# Mutating a minibinder against an arthropod hydroxysteroid dehydrogenase

The target was a hydroxysteroid dehydrogenase from Arthropoda, possibly a single domain of it: MNTIKLAGKTLFITGASRGIGKAIALKAAADGANIVIAAKTAEPHPKLAGTIFTAAEEIEKAGGKALPCIVDVRNETQVKSAVENAVKTFGGIDIFNQHSFSH

The starting design was a 75-residue minibinder: MSEEEYEEYVERKAEEAIEALVELLESGESYPESPSEPVERLYKVLKKYAKKPPVPLQVPSDDPGDWIYILVRLN

Co-folded model of the target and the binder:
């Protein structure tokens, strides 16, 4: 039983830089999915500076494609920009992901 | 929770999420009759660029009270 049903699909996933969200992204990437990694901030930090970009590398090594995006879902302009970037990169993503809270 | 126990937990939750997502795609997608407020806001923005309604899936995050949303574009 293969999970190839996600091949070529584009997933917009919040929290995909670590934890459960990253594990979901990696499994989908192994099927050949495209992953938009959404996070509110990617500002450099001593411990966290590479998490969004490190996750993108891991996703691509797993067999998928990754697009890291800095987006606050409460900011309509940032959402529009992220969606436009995803469409240009993956050829027509129609999908977006969001947390319940965004503090 | 040990590091090993955490890794097993994360793997199990990710497998469950992937299986749920594939099930939704195979059964024919459905949009919740009463989508949560965050999903509704996302949908309003996305419909300017969407041809088909996306398939949403809600998964609890590592943090209590937070959710991971996964939306899949349908071809």
């Amino acid at each position: 039983m293969n999970t190839i049903k996600l091949a070529g699909k584009t997933l917009f996933i919040t929290g995909a830089s670590r934890g459960i969200g990253k594990a979901i992204a990696l499994k989908a990437a192994a099927d050949g999915a495209n992953i938009v990694i959404a996070a509110k901030t990617a500002e450099p930090h001593p411990k966290l500076a590479g998490t969004i970009f490190t996750a993108a590398e891991e996703i691509e090594k797993a067999g998928g494609k990754a697009l890291p995006c800095i987006v606050d879902v409460r900011n309509e302009t940032q959402v529009k920009s992220a969606v436009e970037n995803a469409v240009k990169t993956f050829g027509g993503i129609d999908i977006f992901n969001q947390h319940s809270f965004s503090h | 929770m040990s590091e090993e126990e955490y890794e097993e937990y994360v793997e199990r939750k990710a497998e469950e999420a992937i299986e749920a997502l594939v099930e939704l795609l195979e059964s024919g997608e459905s949009y919740p009759e009463s989508p949560s407020e965050p999903v509704e806001r996302l949908y309003k923005v996305l419909k300017k660029y969407a041809k088909k309604p996306p398939v949403p899936l809600q998964v609890p995050s590592d943090d209590p009270g937070d959710w991971i949303y996964i939306l899949v574009r349908l071809n």

Initially, the binder's first helix lay against the target helix carrying I20, I24 and K27, and its second helix reached target V83. Its second strand paired with the target strand around F12, and an acidic loop met target R18. All structures and binding effects here are model predictions, and experiments might show otherwise.

Each variant was built on the incumbent, the best design up to that point, and its mutations were carried forward only if it became the new incumbent. Mutated positions always belong to the binder.

## 1. Positions 10, 22 and 49

The first variant combined V to L at position 10, V to I at position 22 and Y to L at position 49. V10 had rested on target I20, V22 had no stable partner, and Y49 had contacted target V83 and hydrogen-bonded to E84.

With these mutations in place, predicted binding was far weaker than for the incumbent. The binder shifted, L10 added target G19, and I22 reached target K5 and L6. L49 kept only target V83, so losing the tyrosine's reach and hydroxyl may have contributed.

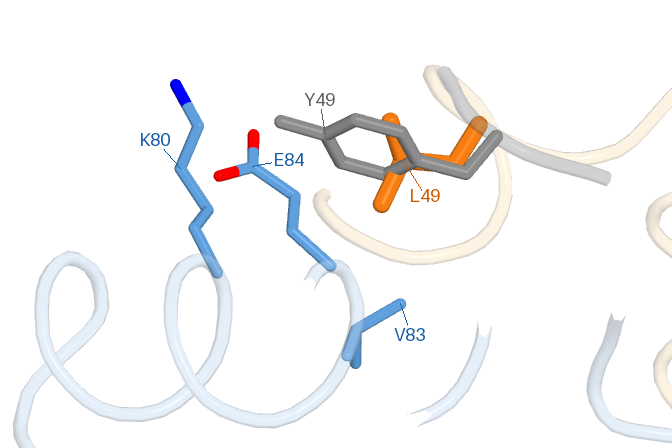
Y to L at position 49 beside target K80, V83 and E84, with the old side chain gray, the new one orange and target residues blue. Dashes in these pictures mark polar contacts in a single prediction; the text goes by what most predictions agree on, which may be fewer bonds.

## 2. Positions 49, 66 and 71

Y to F at position 49 came with D to V at position 66 and L to I at position 71. Y49 had met target V83 and E84, and D66 had grazed target H99 to F101. L71 had paired its backbone with target F12 and contacted F96.

Once these were introduced, the binder was predicted to bind more loosely. In a shifted pose, F49 met target K80 and V83, and V66 made a backbone bond to target S100. I71 lost its pairing with target F12, which plausibly weakened the shared sheet.

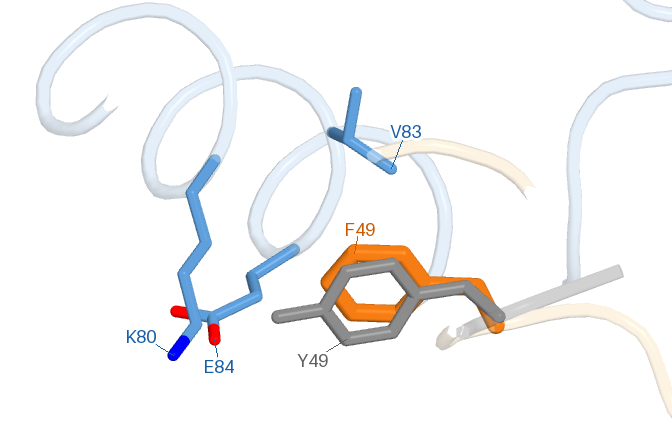
Y to F at position 49, with target K80, V83 and E84.

## 3. Positions 13, 15 and 73

The mutations were K to A at position 13, E to D at position 15 and R to M at position 73. K13 had touched target I20, and E15 had formed a salt bridge with target K27. R73 had bonded to the backbone of target T10 and formed a salt bridge with D94.

Bearing these substitutions, the binder was predicted to bind more strongly, and it became the incumbent. A13 and D15 kept their partners, while M73 kept the backbone bond and settled against target T10. The pose shifted, bringing binder Y9 onto target I20. Alanine may have allowed a closer approach, and methionine may have suited the strand better, but neither was tested alone.

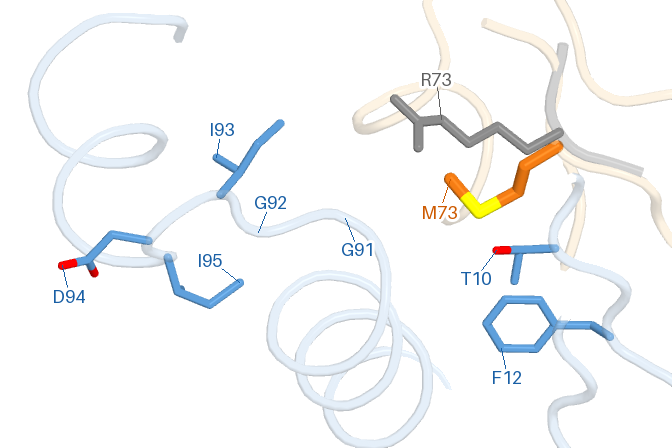
R to M at position 73, with target T10, F12 and D94.

## 4. Positions 38, 46 and 50

This variant carried P to R at position 38, L to G at position 46 and A to S at position 50. P38 had contacted target V73, L46 had lain against target F12 and V83, and A50 had no lasting contact.

Under these mutations, computed binding was essentially unaffected, and the incumbent stayed. R38 touched target V73 and the like-charged R74, while G46 and S50 held no steady contacts. The contacts did not explain why removing the leucine was tolerated.

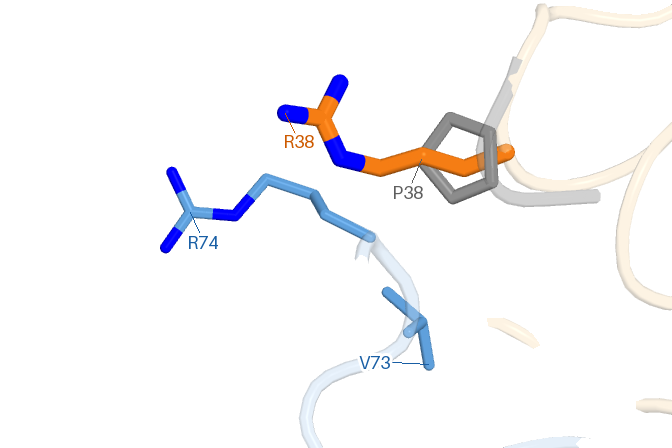
P to R at position 38, with target V73 and R74.

## 5. Positions 13 and 49

A to L at position 13 was paired with Y to K at position 49. A13 had touched target I20, and Y49 had touched target V83.

In their presence, predicted binding appeared greatly diminished. L13 still met target I20, but the binder moved, its Y9 left that residue, and K49 found no stable partner. Lysine was probably a poor substitute for a ring on a nonpolar patch.

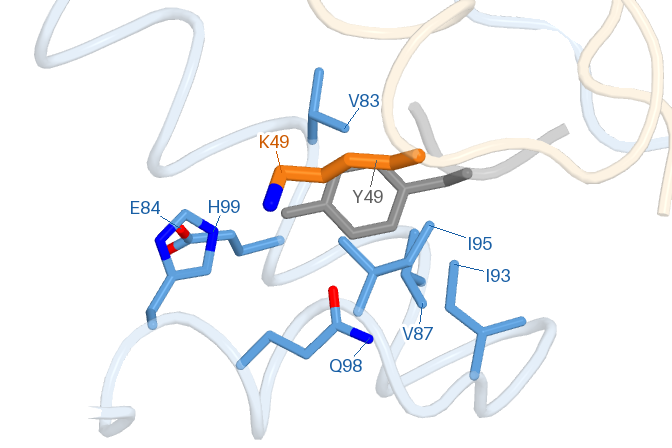
Y to K at position 49, with target V83, E84 and V87.

## 6. Positions 13, 45 and 73

A to K at position 13 and M to R at position 73 restored starting residues, alongside V to I at position 45. A13 had met target I20, M73 target T10, and V45 target V79, K80 and V83.

With these in place, modelled binding was weaker than for the incumbent. R73 exchanged target T10 for D94, and I45 exchanged target V83 for E76. K13 kept target I20, but binder Y9 again lost it, suggesting that a longer residue 13 hindered its neighbour.

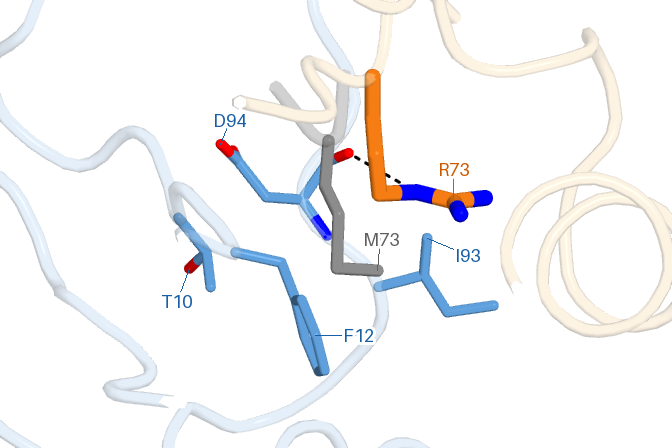
M to R at position 73, with target T10, F12 and D94.

## 7. Positions 13 and 72

A to Y at position 13 accompanied V to Y at position 72. A13 had rested on target I20, and V72 against target K9 and L11.

Once both tyrosines were present, the binder was expected to bind far more loosely. The pose changed, with Y13 still on target I20 and Y72 only brushing target D94. The ring was probably too large for the space valine had filled.

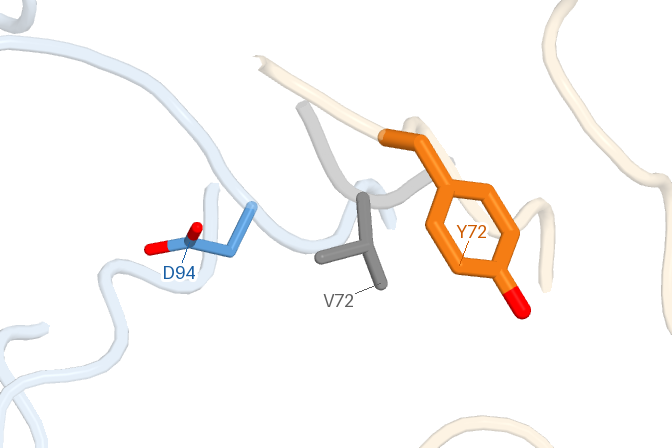
V to Y at position 72 near target D94, with the old binder overlaid on the new pose.

## 8. Positions 45, 46 and 63

The mutations were V to R at position 45, L to Q at position 46 and D to N at position 63. V45 and L46 had together covered target F12, V79, K80 and V83, while D63 had formed a salt bridge with target R18.

Bearing these substitutions, the binder was predicted to bind much less strongly. In a displaced pose, R45 bonded to the backbone of target V73, Q46 met target F96, and N63 met target F101. Losing nonpolar packing and a charge pair together was the likely cause.

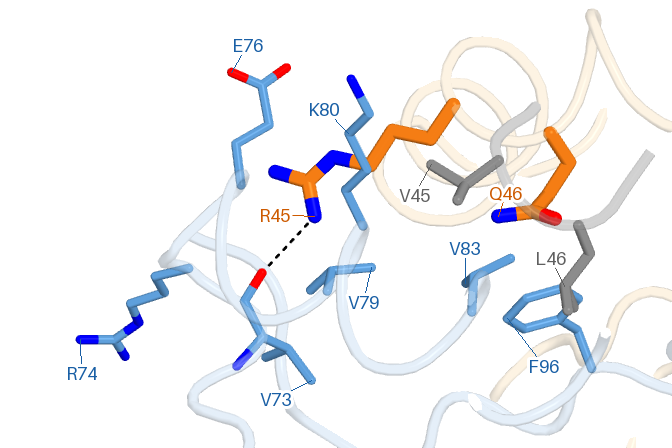
V to R at position 45 and L to Q at position 46, with target V73, V79, V83 and F96.

## 9. Positions 46 and 73

L to A at position 46 was combined with M to R at position 73. L46 had contacted target F12 and V83, and M73 had both packed against and bonded to target T10.

Under this pair, predicted binding was worse. A46 scarcely reached target V83, and R73 retained only the backbone bond. Because variant 4 had tolerated glycine at position 46, the arginine was the likelier cause.

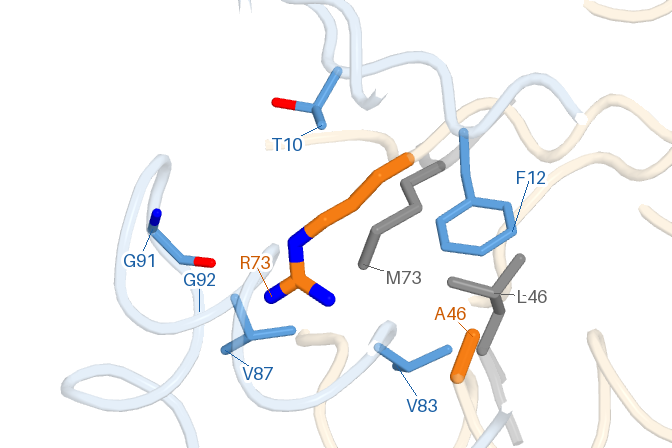
M to R at position 73 and L to A at position 46, with target T10, F12 and V83.

## 10. Positions 6 and 72

Y to E at position 6 came with V to W at position 72. Y6 had only skimmed target R18 and G19, whereas V72 had sat against target K9 and L11.

In their presence, computed binding appeared sharply diminished. E6 had no stable partner, W72 merely grazed target T14, and the shifted binder lost contacts from both helices. Excess bulk at position 72 again seemed responsible.

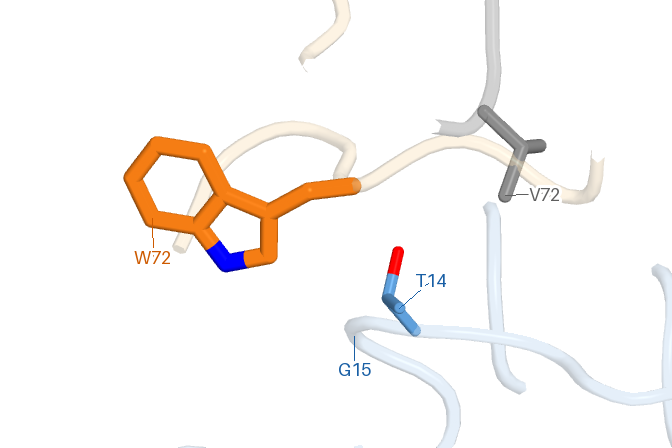
V to W at position 72 near target T14 and G15, with the old binder overlaid on the new pose.

## 11. Positions 14 and 72

This variant carried A to D at position 14 and V to F at position 72. A14 had nestled among target A23, I24 and K27, and V72 had met target K9 and L11.

With both in place, predicted binding was far weaker than for the incumbent. No reliable arrangement of the complex emerged. A charge in alanine's close, largely nonpolar setting or another ring at position 72 could each have been at fault.

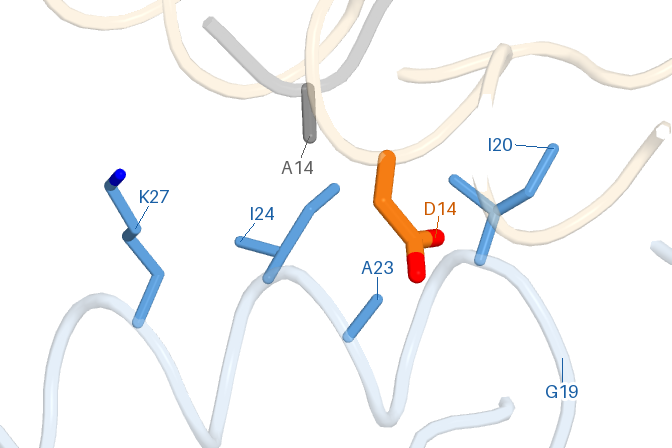
A to D at position 14, with target A23, I24 and K27.

## 12. Positions 25 and 67

L to Q at position 25 was paired with W to S at position 67. L25 had leaned on target K9, and W67 had lightly touched target T14.

Once these were made, the binder was predicted to bind much more loosely. Q25 only brushed target K5, L6 and K9, S67 remained marginal, and binder D62 lost its bond to the backbone of target I20. Both mutations removed nonpolar surface, and the tryptophan may also have supported the binder's fold.

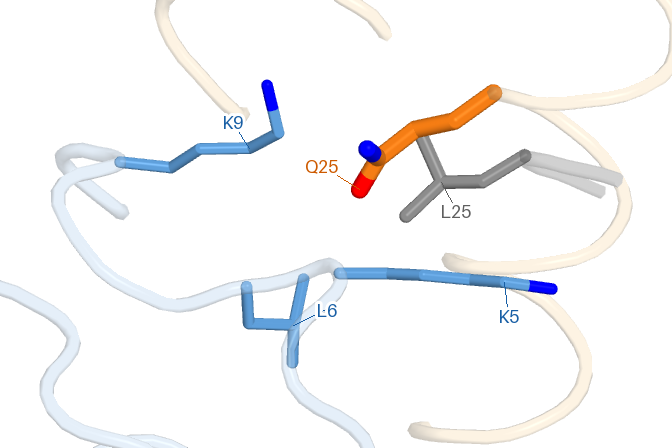
L to Q at position 25, with target K5, L6 and K9.

## 13. Positions 6 and 60

Y to F at position 6 accompanied P to V at position 60. Both old residues were peripheral, Y6 near target R18 and G19, and P60 near target I20.

Bearing these substitutions, the binder was expected to bind far less strongly, and it could not be placed with confidence. Such faint contacts did not explain the loss, although proline may have held the following loop in shape.

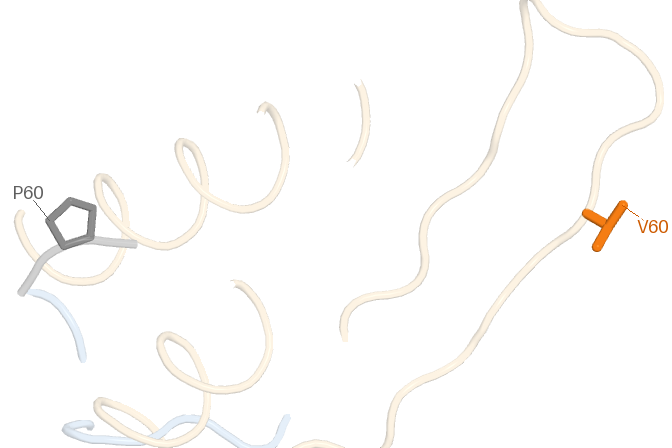
P to V at position 60, overlaid on the earlier design's pose, with no target residue close enough to draw.

## 14. Positions 15 and 41

The mutations were D to P at position 15 and R to A at position 41. D15 had formed a salt bridge with target K27. R41 had bonded to the backbone of target V73 and contacted R74 and E76.

Under these mutations, modelled binding was much worse. P15 still touched target K27, but the salt bridges from positions 11 and 15 vanished, and A41 hardly reached the target. Proline, lacking a backbone NH, probably also strained the first helix.

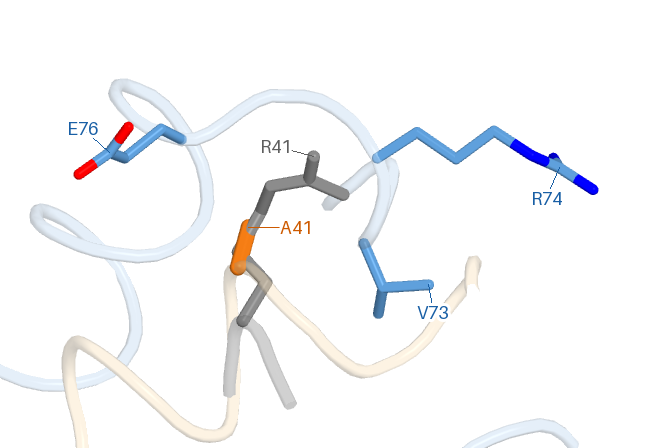
R to A at position 41, with target V73, R74 and E76.

## 15. Positions 25 and 50

L to I at position 25 came with A to S at position 50. L25 had contacted target K9, while A50 had no steady partner.

In their presence, predicted binding appeared enhanced, and this variant became the incumbent. I25 kept target K9, S50 remained free, and binder M73 gained contact with target F12. A subtle repacking was plausible, but the contacts did not show which mutation helped.

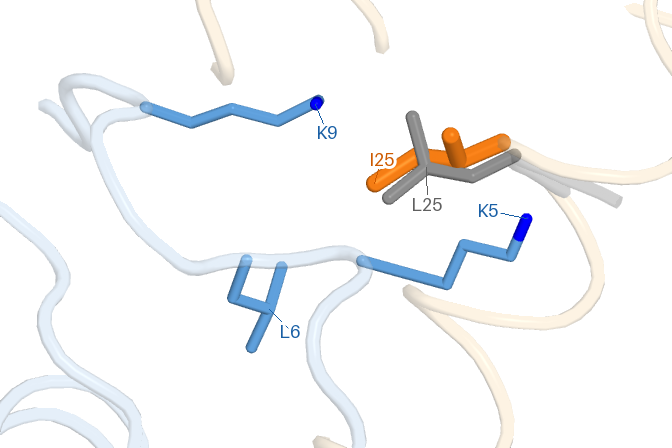
L to I at position 25, with target K5, L6 and K9.

## 16. Positions 61 and 68

S to F at position 61 was combined with I to Q at position 68. S61 had grazed target I20, and I68 had lain against target I20 and G21.

With these in place, computed binding was far weaker than for the incumbent. Both new residues met target H99 in a shifted pose, and binder L42 and L46 left target F12. Polar glutamine probably could not replace isoleucine against target I20, though the added ring may also have interfered.

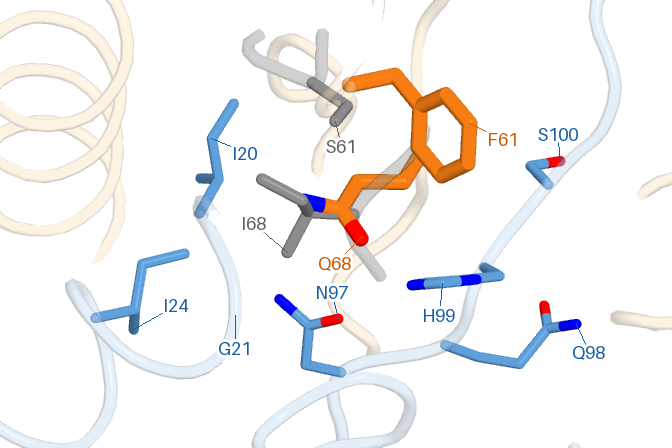
I to Q at position 68 and S to F at position 61, with target I20, G21 and H99.

## 17. Positions 38, 46 and 62

This variant combined P to R at position 38, L to G at position 46 and D to E at position 62. P38 had touched target R74, and L46 target F12 and V83. D62 had formed a salt bridge with target R18, contacted G19 and bonded to the backbone of I20.

Once these were introduced, the binder was predicted to bind more loosely. E62 preserved the aspartate's contacts, R38 neared the positive target R74, G46 lost its partners, and binder M73 left target F12. Variant 4 had tolerated the first two mutations, so the longer glutamate or the altered background may have mattered.

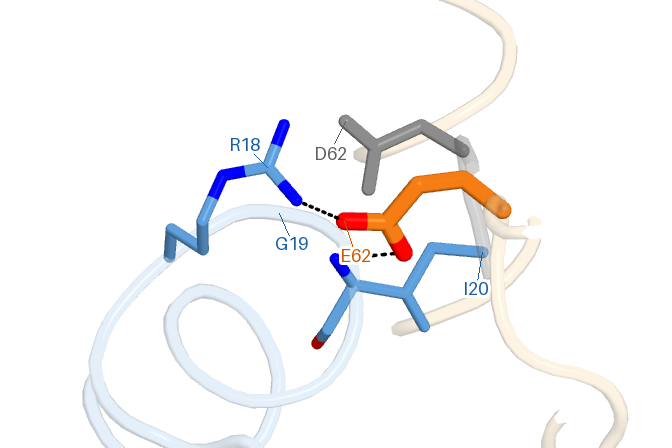
D to E at position 62, with target R18, G19 and I20.

## 18. Positions 38, 45 and 62

P to R at position 38 and D to E at position 62 were joined by V to I at position 45. P38 had met target R74, D62 target R18 to I20, and V45 target V79, K80 and V83.

Bearing these substitutions, the binder was predicted to bind less strongly. E62 kept its contacts, and R38 again faced target R74. I45 moved toward target E76, and both it and binder L46 lost target V83, suggesting that isoleucine unseated the second helix.

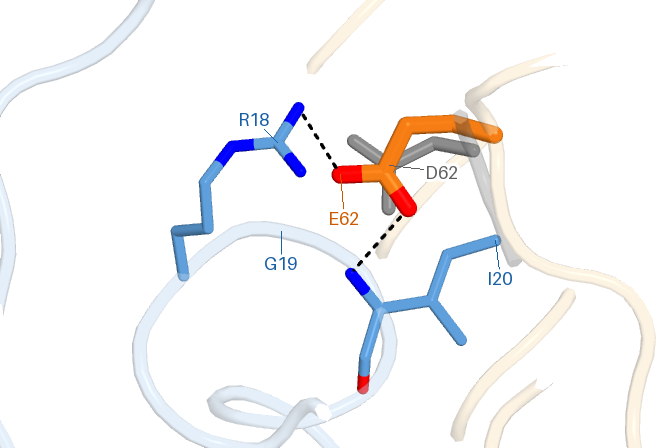
D to E at position 62, beside target R18, G19 and I20.

## 19. Positions 22, 34 and 38

The mutations were V to E at position 22, S to N at position 34 and P to R at position 38. V22 had rested on target K5, S34 had no stable contact, and P38 had touched target R74.

Under these mutations, predicted binding was far worse. E22 kept target K5 but approached D31, N34 stayed free, and R38 lay near target R74. These like-charge pairings may together have been costly, and binder M73 also lost target F12.

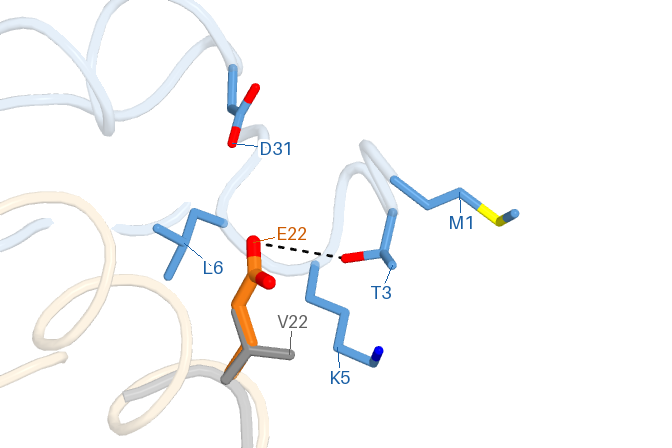
V to E at position 22, with target K5, L6 and D31.

## What the target wanted from a binder

The best design was variant 15, which carried A13, D15, I25, S50 and M73. It had a confidently modelled interface and was predicted to bind far better than the starting design: MSEEEYEEYVERAADEAIEALVELIESGESYPESPSEPVERLYKVLKKYSKKPPVPLQVPSDDPGDWIYILVMLN

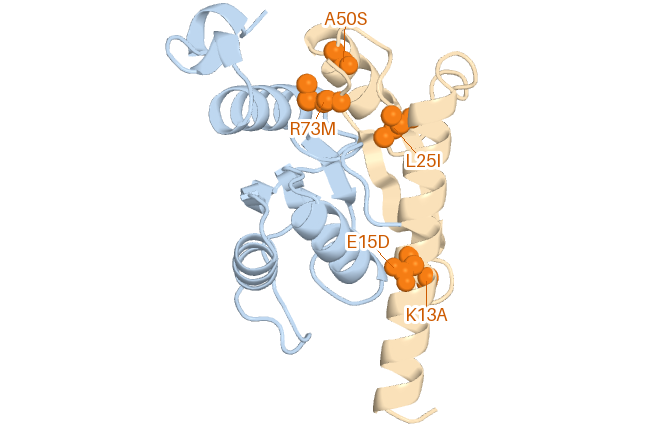
The final complex, with the target pale blue, the binder pale orange and side chains that differ from the start as orange spheres.

Because mutations always came in groups, individual preferences remained inferences. The predictions favored small binder residues at positions 13 and 14 against the target's I20 to K27 helix, with Y9 and I68 also covering target I20. They favored acids at binder positions 11 and 15 for target K27, and aspartates at 62 and 63 for target R18.

Along the target's K9 to T14 strand, they favored backbone pairing through binder positions 69, 71 and 73, with compact V72, uncharged M73 and aliphatic I25 nearby. Around target E76 and V83, they favored binder R41, V45 and Y49, while the evidence for L46 was mixed.

The predictions argued against aromatic rings at position 72, proline within the first helix, polar replacements for nonpolar residues at positions 14, 25, 45 and 68, and accumulating like charges opposite target D31 and R74.